Biochemist: The target is a putative quinol monooxygenase from Propionivibrio sp.

Target sequence: MYVVTVHFQVKPEHVADFQAAMLINARSSVEKEPGCRRFDVTVDEKDPAHFFLFEVYDDEAAFQKHMTMDHFATVNRVIEPFILDKRFAMFHMVS

Starting minibinder: SYVPDGMTAAQLARYLRQLERKLRRVQRQMRVLRRRLRRAEAANGGSGDSAEAKALQGQLSKLSTGDGLDEITLAIIEVRMAMQ

Here is the predicted structure of the unmutated complex.
């Protein structure tokens, strides 16, 4: 399986809206994409404006498909003004 | 974009209030349907397989997608940003 991790630093005044939009993206991904196995949204215990996403796809092609979805495009447009920093990485699941 | 072109500040404020009213209506409808679904499941040994439970599940799904809860939520967020 193909794993994508994302760290977002969000403007403090927009955290609630970022969370609401990202939860819609997470649920839509799992419900509408057969190749999306898991989409967890977590918030840092020590920084309420720091989010960590853990995404699991069948393979890299499934992740590429995810990036073409309407819900991906819509949520990314909506959240873009809220983001101070975004970092992501890709992994292969070994367990 | 959920923000219509060419709106004045007053028009955007009215549109936002309209979206907020629609959101509250959809949320109320979903709470009623969830309560009915729980009762239908209880009447069927905890199972959601009865015709009534399946119909309620379908109604909840329709309210969550399209012009439902998710679209209204994202529209409210985007319109509020446009008003800043």
């Amino acid at each position: 399986m193909y794993v994508v991790t994302v760290h977002f630093q969000v403007k403090p005044e927009h955290v609630a809206d970022f969370q609401a939009a990202m939860l819609i993206n997470a649920r839509s991904s799992v419900e509408k994409e057969p190749g999306c196995r898991r989409f967890d949204v977590t918030v840092d215990e020590k920084d309420p404006a720091h989010f960590f996403l853990f995404e699991v796809y069948d393979d890299e092609a499934a992740f590429q498909k995810h990036m073409t979805m309407d819900h991906f495009a819509t949520v990314n447009r909506v959240i873009e003004p809220f983001i101070l920093d975004k970092r992501f990485a890709m992994f292969h699941m070994v367990s | 974009s959920y923000v219509p072109d060419g709106m004045t500040a007053a028009q955007l404020a009215r549109y936002l209030r309209q979206l907020e009213r629609k959101l509250r209506r959809v949320q109320r409808q979903m709470r009623v349907l969830r309560r009915r679904l729980r009762r239908a499941e209880a009447a069927n040994g905890g199972s959601g397989d009865s015709a009534e439970a399946k119909a309620l599940q379908g109604q909840l799904s329709k309210l969550s997608t399209g012009d439902g809860l998710d679209e209204i939520t994202l529209a409210i967020i985007e319109v509020r940003m446009a008003m800043q």

Structural biologist: Every structure and binding effect here is computed, not measured.

Biochemist: Does S1Y/D70V make this binder stickier?

Structural biologist: No, it's predicted to be far less sticky, with no reliable placement on the target. The binder's Asp70, in helix 3, touches the target's Ile24 and forms a salt bridge with its Arg27, which valine cannot do. Ser1 only grazes the target, so I suspect the lost charge, though the swaps aren't separated.

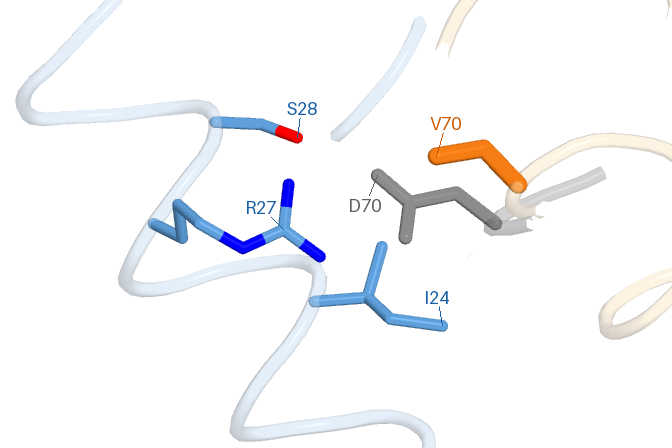
D70V overlaid on the parent's pose near target Ile24, Arg27 and Ser28, with the old side chain gray, the new orange and the target blue. Throughout, dashed lines are the polar contacts of just the one model drawn; the text follows the consensus of the predictions, so the two can differ.

Biochemist: Should I prioritize L74T?

Structural biologist: No, predicted binding falls steeply, and no convincing complex forms. Leu74, in the binder's helix 3, nestles among the target's Ala21, Ile24, Val75 and Val78. Threonine is probably too short and polar for that greasy patch.

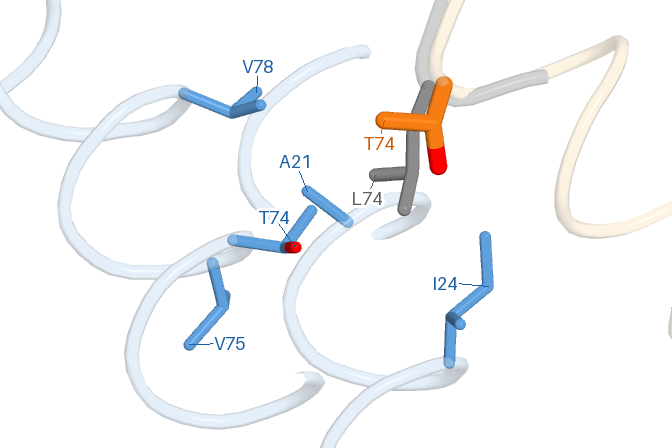
L74T with target Ala21, Ile24, Val75 and Val78.

Biochemist: Which direction does binding move with L74E/I77R?

Structural biologist: Sharply downward in the prediction, leaving the pose uncertain. The binder's Ile77 extends Leu74's hydrophobic face, touching the target's Asp17, Val78 and Phe82. Burying charges at both positions is likely costly.

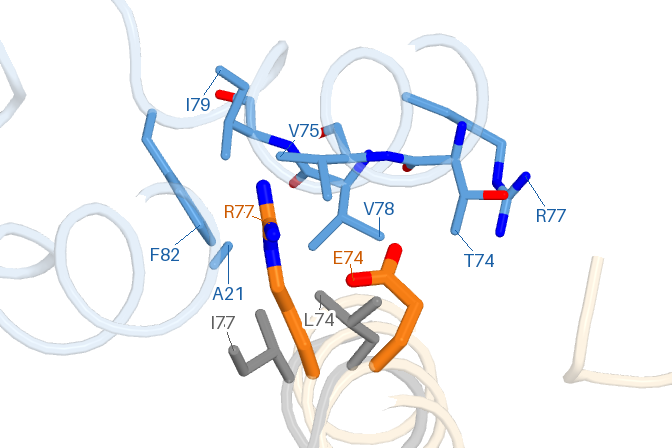
L74E/I77R overlaid on the parent's pose near target Ala21, Val75, Val78 and Phe82.

Biochemist: True or false: L74R/E78K would cost some binding.

Structural biologist: True, a large loss is predicted, with no trustworthy pose. The binder's Glu78 pairs with the target's Arg77 and rests against its Val78. Lysine could turn that attraction into repulsion, while arginine brings charge to the greasy patch. Either might suffice.

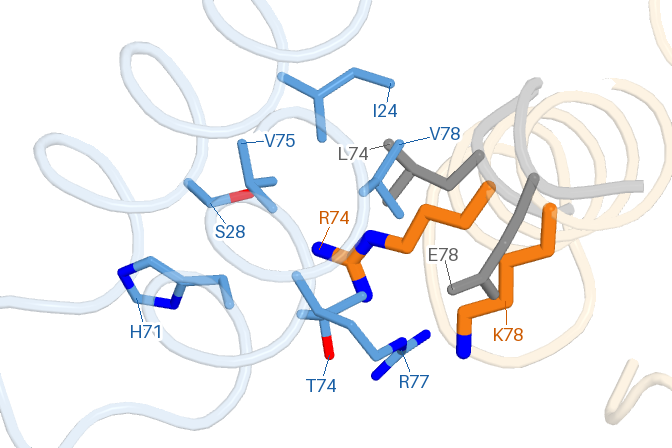
L74R/E78K overlaid on the parent's pose near target Ile24, Val75, Arg77 and Val78.

Biochemist: Does M81A raise, lower or preserve binding?

Structural biologist: It raises predicted binding, and this variant becomes the parent. Near the end of helix 3, methionine touches the target's His14, Pro81 and Phe82; alanine keeps only Phe82. However, the binder's Tyr2 now reaches target Val78, and its Arg80 forms a salt bridge with target Asp17. Less bulk may let the helix settle better.

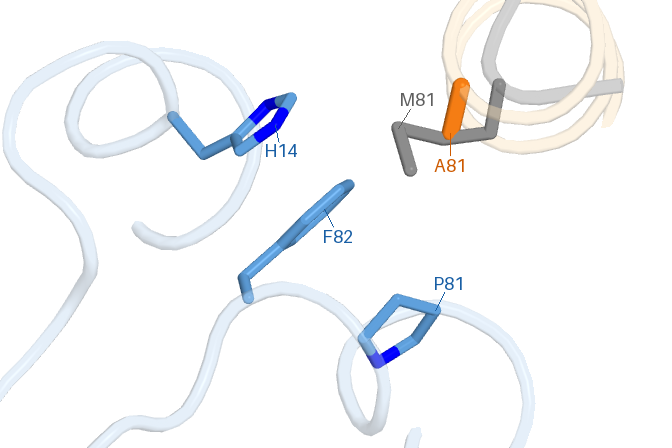
M81A with target His14, Pro81 and Phe82.

Biochemist: Before I order Q18R, does it hurt binding?

Structural biologist: No, it's predicted to be essentially neutral. Neither side chain at this helix 1 position makes lasting contact with the target. The parent stays.

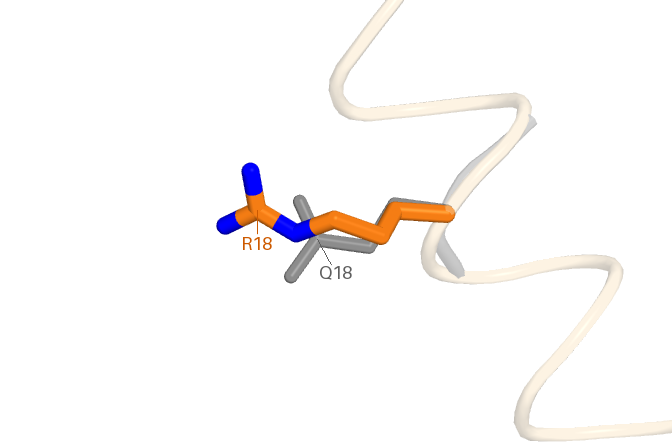
Q18R, with no target residue close enough to draw.

Biochemist: Is the binder stickier with D70L/E78P?

Structural biologist: No, far less sticky in the prediction, and it finds no dependable pose. Both acids that pair with the target's Arg27 and Arg77 are gone, and proline may also distort helix 3.

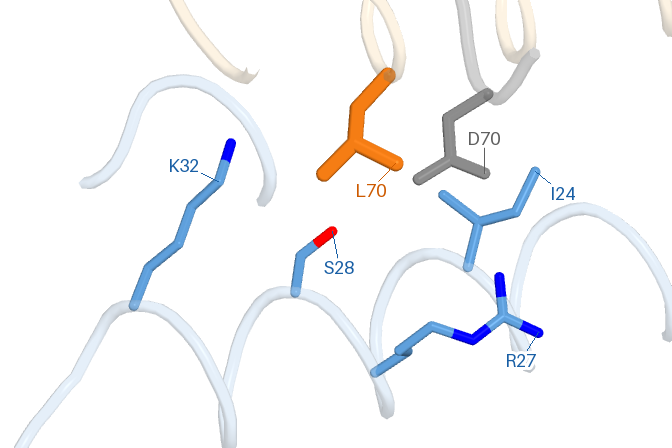
D70L with target Ile24, Arg27, Ser28 and Lys32.

Biochemist: Does Y2A/I77V deserve priority?

Structural biologist: No, predicted binding drops heavily. The binder's loop residue Tyr2 lies against the target's Thr74 and Val78, whereas alanine merely brushes its Arg77. Valine keeps most of Ile77's partners but loses target Ala21. The binder's Leu74 also leaves target Val75, while its Gln84 gains target His14. Thinner packing may explain it, with neither swap isolated.

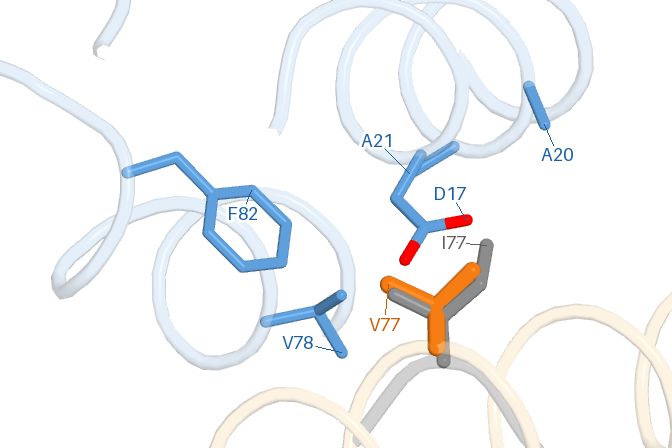
I77V with target Asp17, Ala21, Val78 and Phe82.

Biochemist: Which way does T73F move binding?

Structural biologist: Downward, by the prediction. Thr73, in the binder's helix 3, sits against the target's Ile24. Phenylalanine hardly reaches it, and the binder's Tyr2 loses target Val78. The ring seems a poor fit despite its greater hydrophobic surface.

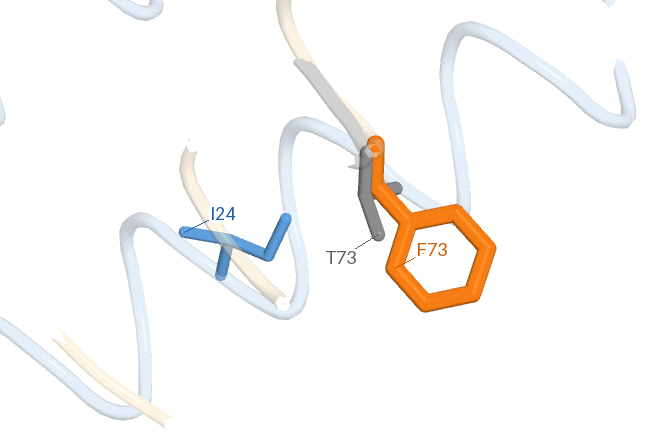
T73F with target Ile24.

Biochemist: True or false: S1W/L74Y sacrifices binding.

Structural biologist: True, the predicted loss is large. Tryptophan finds no steady partner. The new tyrosine hydrogen-bonds to the backbone of target Ala21 and adds target Thr74 and Val78, but loses Val75. Meanwhile the binder's Tyr2 lets go of Thr74 and Val78, and its Ala81 leaves target Phe82. The bulky tyrosine may displace these contacts, though tryptophan could contribute.

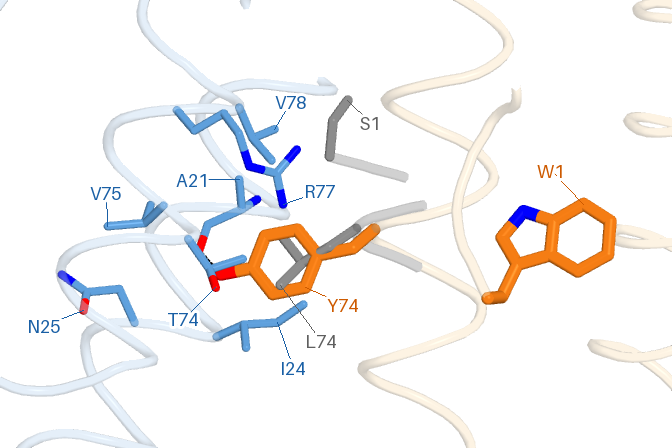
S1W/L74Y with target Ala21, Ile24, Thr74, Val75 and Val78.

Biochemist: Is binding raised, lowered or preserved by D70F?

Structural biologist: Greatly lowered, as modelled. Phenylalanine lies against the target's Ile24, Arg27 and Ser28, but the salt bridge disappears, the binder shifts, and its Tyr2 loses target Val78. This lone swap suggests that extra packing cannot replace the acid.

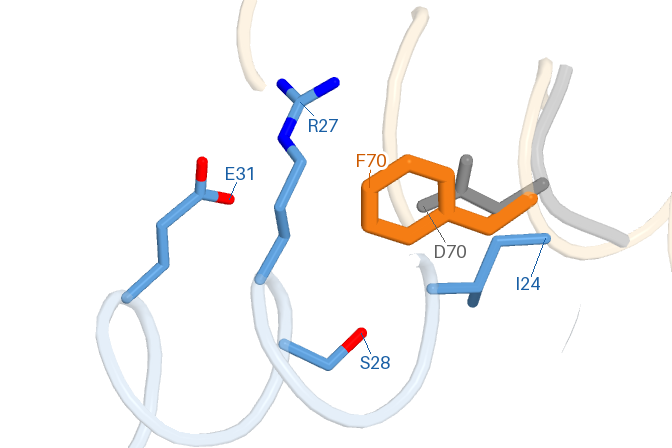
D70F with target Ile24, Arg27, Ser28 and Glu31.

Biochemist: Before Y2F/E78D goes on the order sheet, does it hurt?

Structural biologist: Yes, predicted binding suffers. Phenylalanine still touches the target's Thr74, and aspartate still pairs with its Arg77, but both lose its Val78. Even conservative swaps seem to give up useful packing here, though I can't divide the blame.

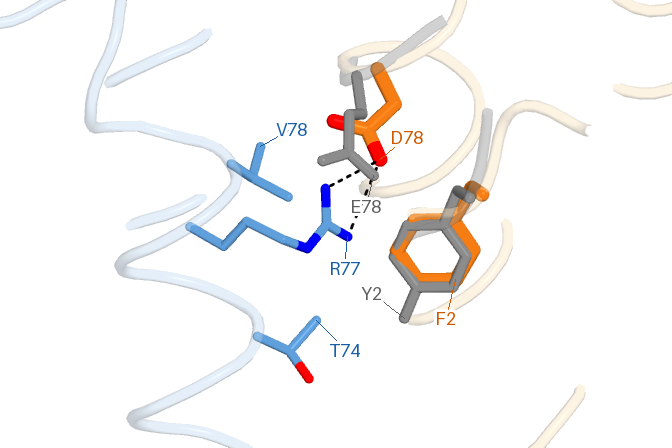
Y2F/E78D with target Thr74, Arg77 and Val78.

Biochemist: Does L74M make it stickier?

Structural biologist: No, it's predicted to be about equally sticky. Methionine keeps the target's Ala21 and Ile24, trading Val75 for Thr74 and Val78. The binder's Glu78 gains packing against target Arg77, while its Tyr2 loses Val78. A flexible hydrophobic chain apparently suits the patch too, but the parent keeps leucine.

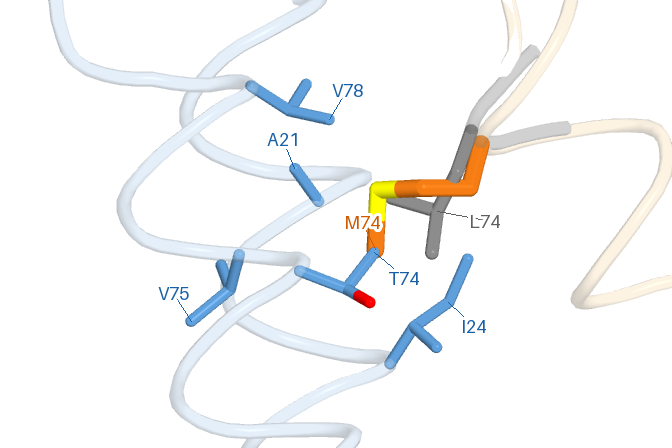
L74M with target Ala21, Ile24, Thr74, Val75 and Val78.

Biochemist: Should I prioritize R34E/G66E?

Structural biologist: There's no particular reason to; predicted binding barely changes. Position 34 in helix 1 and position 66 in a loop make no steady target contact before or after. Neither swap is kept.

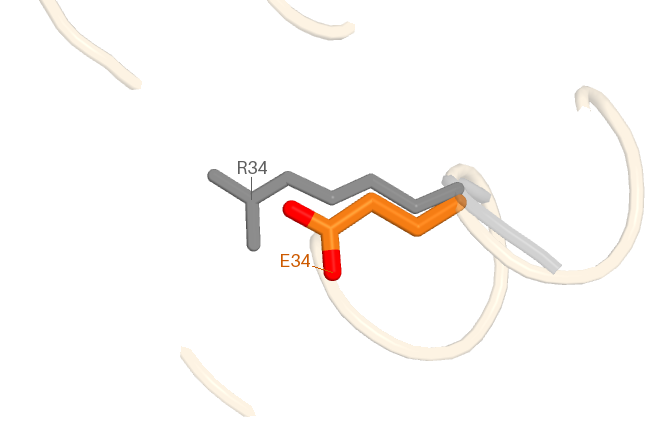
R34E, with no target residue near enough to show.

Biochemist: Where does binding go with S64R/L69H?

Structural biologist: Upward in the prediction, making this the new parent. Ser64, in the binder's helix 2, has no steady partner, but arginine forms a salt bridge with the target's Glu31 and lies against its Arg27, despite their like charges. Position 69 stays out of contact. The new bridge is the likely explanation, though neither swap appears alone.

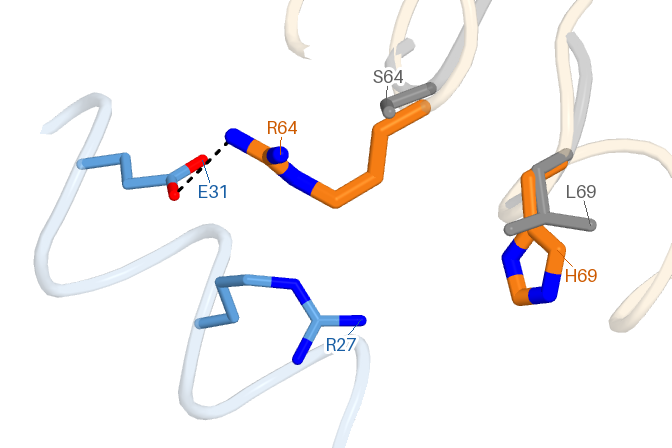
S64R/L69H with target Arg27 and Glu31.

Biochemist: True or false: D70S/R80L costs binding.

Structural biologist: True, predicted binding collapses, with no credible pose. Serine cannot replace the binder's salt bridge to target Arg27, nor leucine its bridge to target Asp17. Helix 3 probably loses an anchor toward each end.

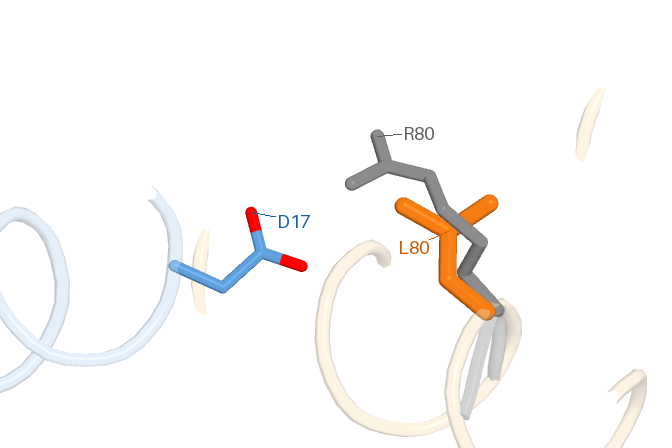
R80L overlaid on the parent's pose near target Asp17.

Biochemist: Tell me whether Y2S/E78W raises, lowers or preserves binding.

Structural biologist: It lowers predicted binding substantially. Serine loses Tyr2's hold on the target's Thr74 and Val78. Tryptophan still touches Val78 but cannot form the salt bridge with target Arg77, and the binder's Arg80 parts from target Asp17. These losses may well add up.

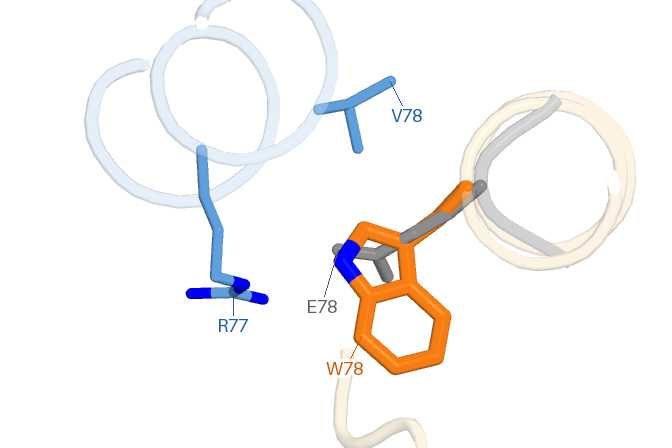
E78W with target Arg77 and Val78.

Biochemist: Would ordering I77T mean hurting binding?

Structural biologist: Yes, predicted binding suffers badly. Threonine keeps the target's Val78 and Phe82 but loses its Asp17. The binder's Tyr2, Leu74 and Arg80 also lose target Val78, Val75 and Asp17, respectively. Isoleucine's hydrophobic bulk seems to steady the wider interface.

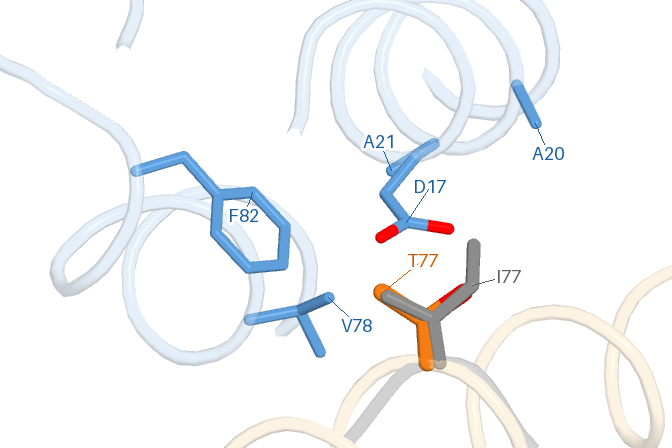
I77T with target Asp17, Ala21, Val78 and Phe82.

Biochemist: Which design comes out best overall?

Structural biologist: The one carrying S64R/L69H/M81A. It is predicted to bind far better than the start, with a confidently modelled interface.

Final sequence: SYVPDGMTAAQLARYLRQLERKLRRVQRQMRVLRRRLRRAEAANGGSGDSAEAKALQGQLSKLRTGDGHDEITLAIIEVRAAMQ

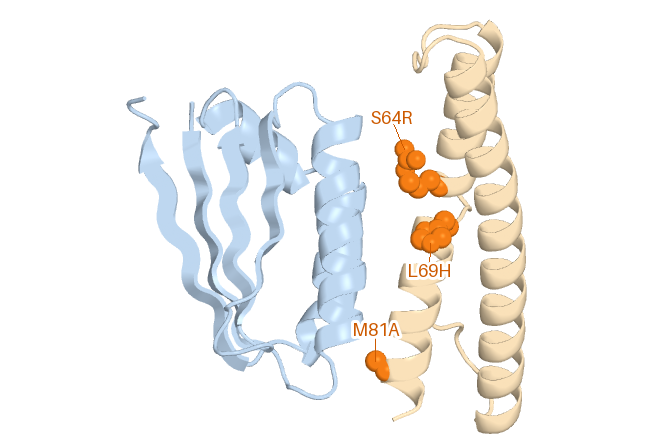
The final complex, with the target pale blue, the binder pale orange and the changed side chains as orange spheres.

Biochemist: So what does this target want from a binder?

Structural biologist: The predictions favor a hydrophobic face on helix 3, with leucine or methionine at binder position 74 and isoleucine at 77, covering the target's Ala21, Ile24, Val75, Val78 and Phe82. Alongside, they favor threonine over phenylalanine at 73, a small alanine at 81, and Tyr2 against the target's Thr74 and Val78.

Around that face, they favor complementary charges: binder Asp70 for target Arg27, Glu78 for Arg77, Arg80 for Asp17, and probably Arg64 for Glu31. They disfavor polar or charged side chains at binder positions 74 and 77, aromatic rings at 70, 73 and probably 74, and removing the acids at 70 and 78. Added contacts at one position are a poor guide when the rest of the interface loosens.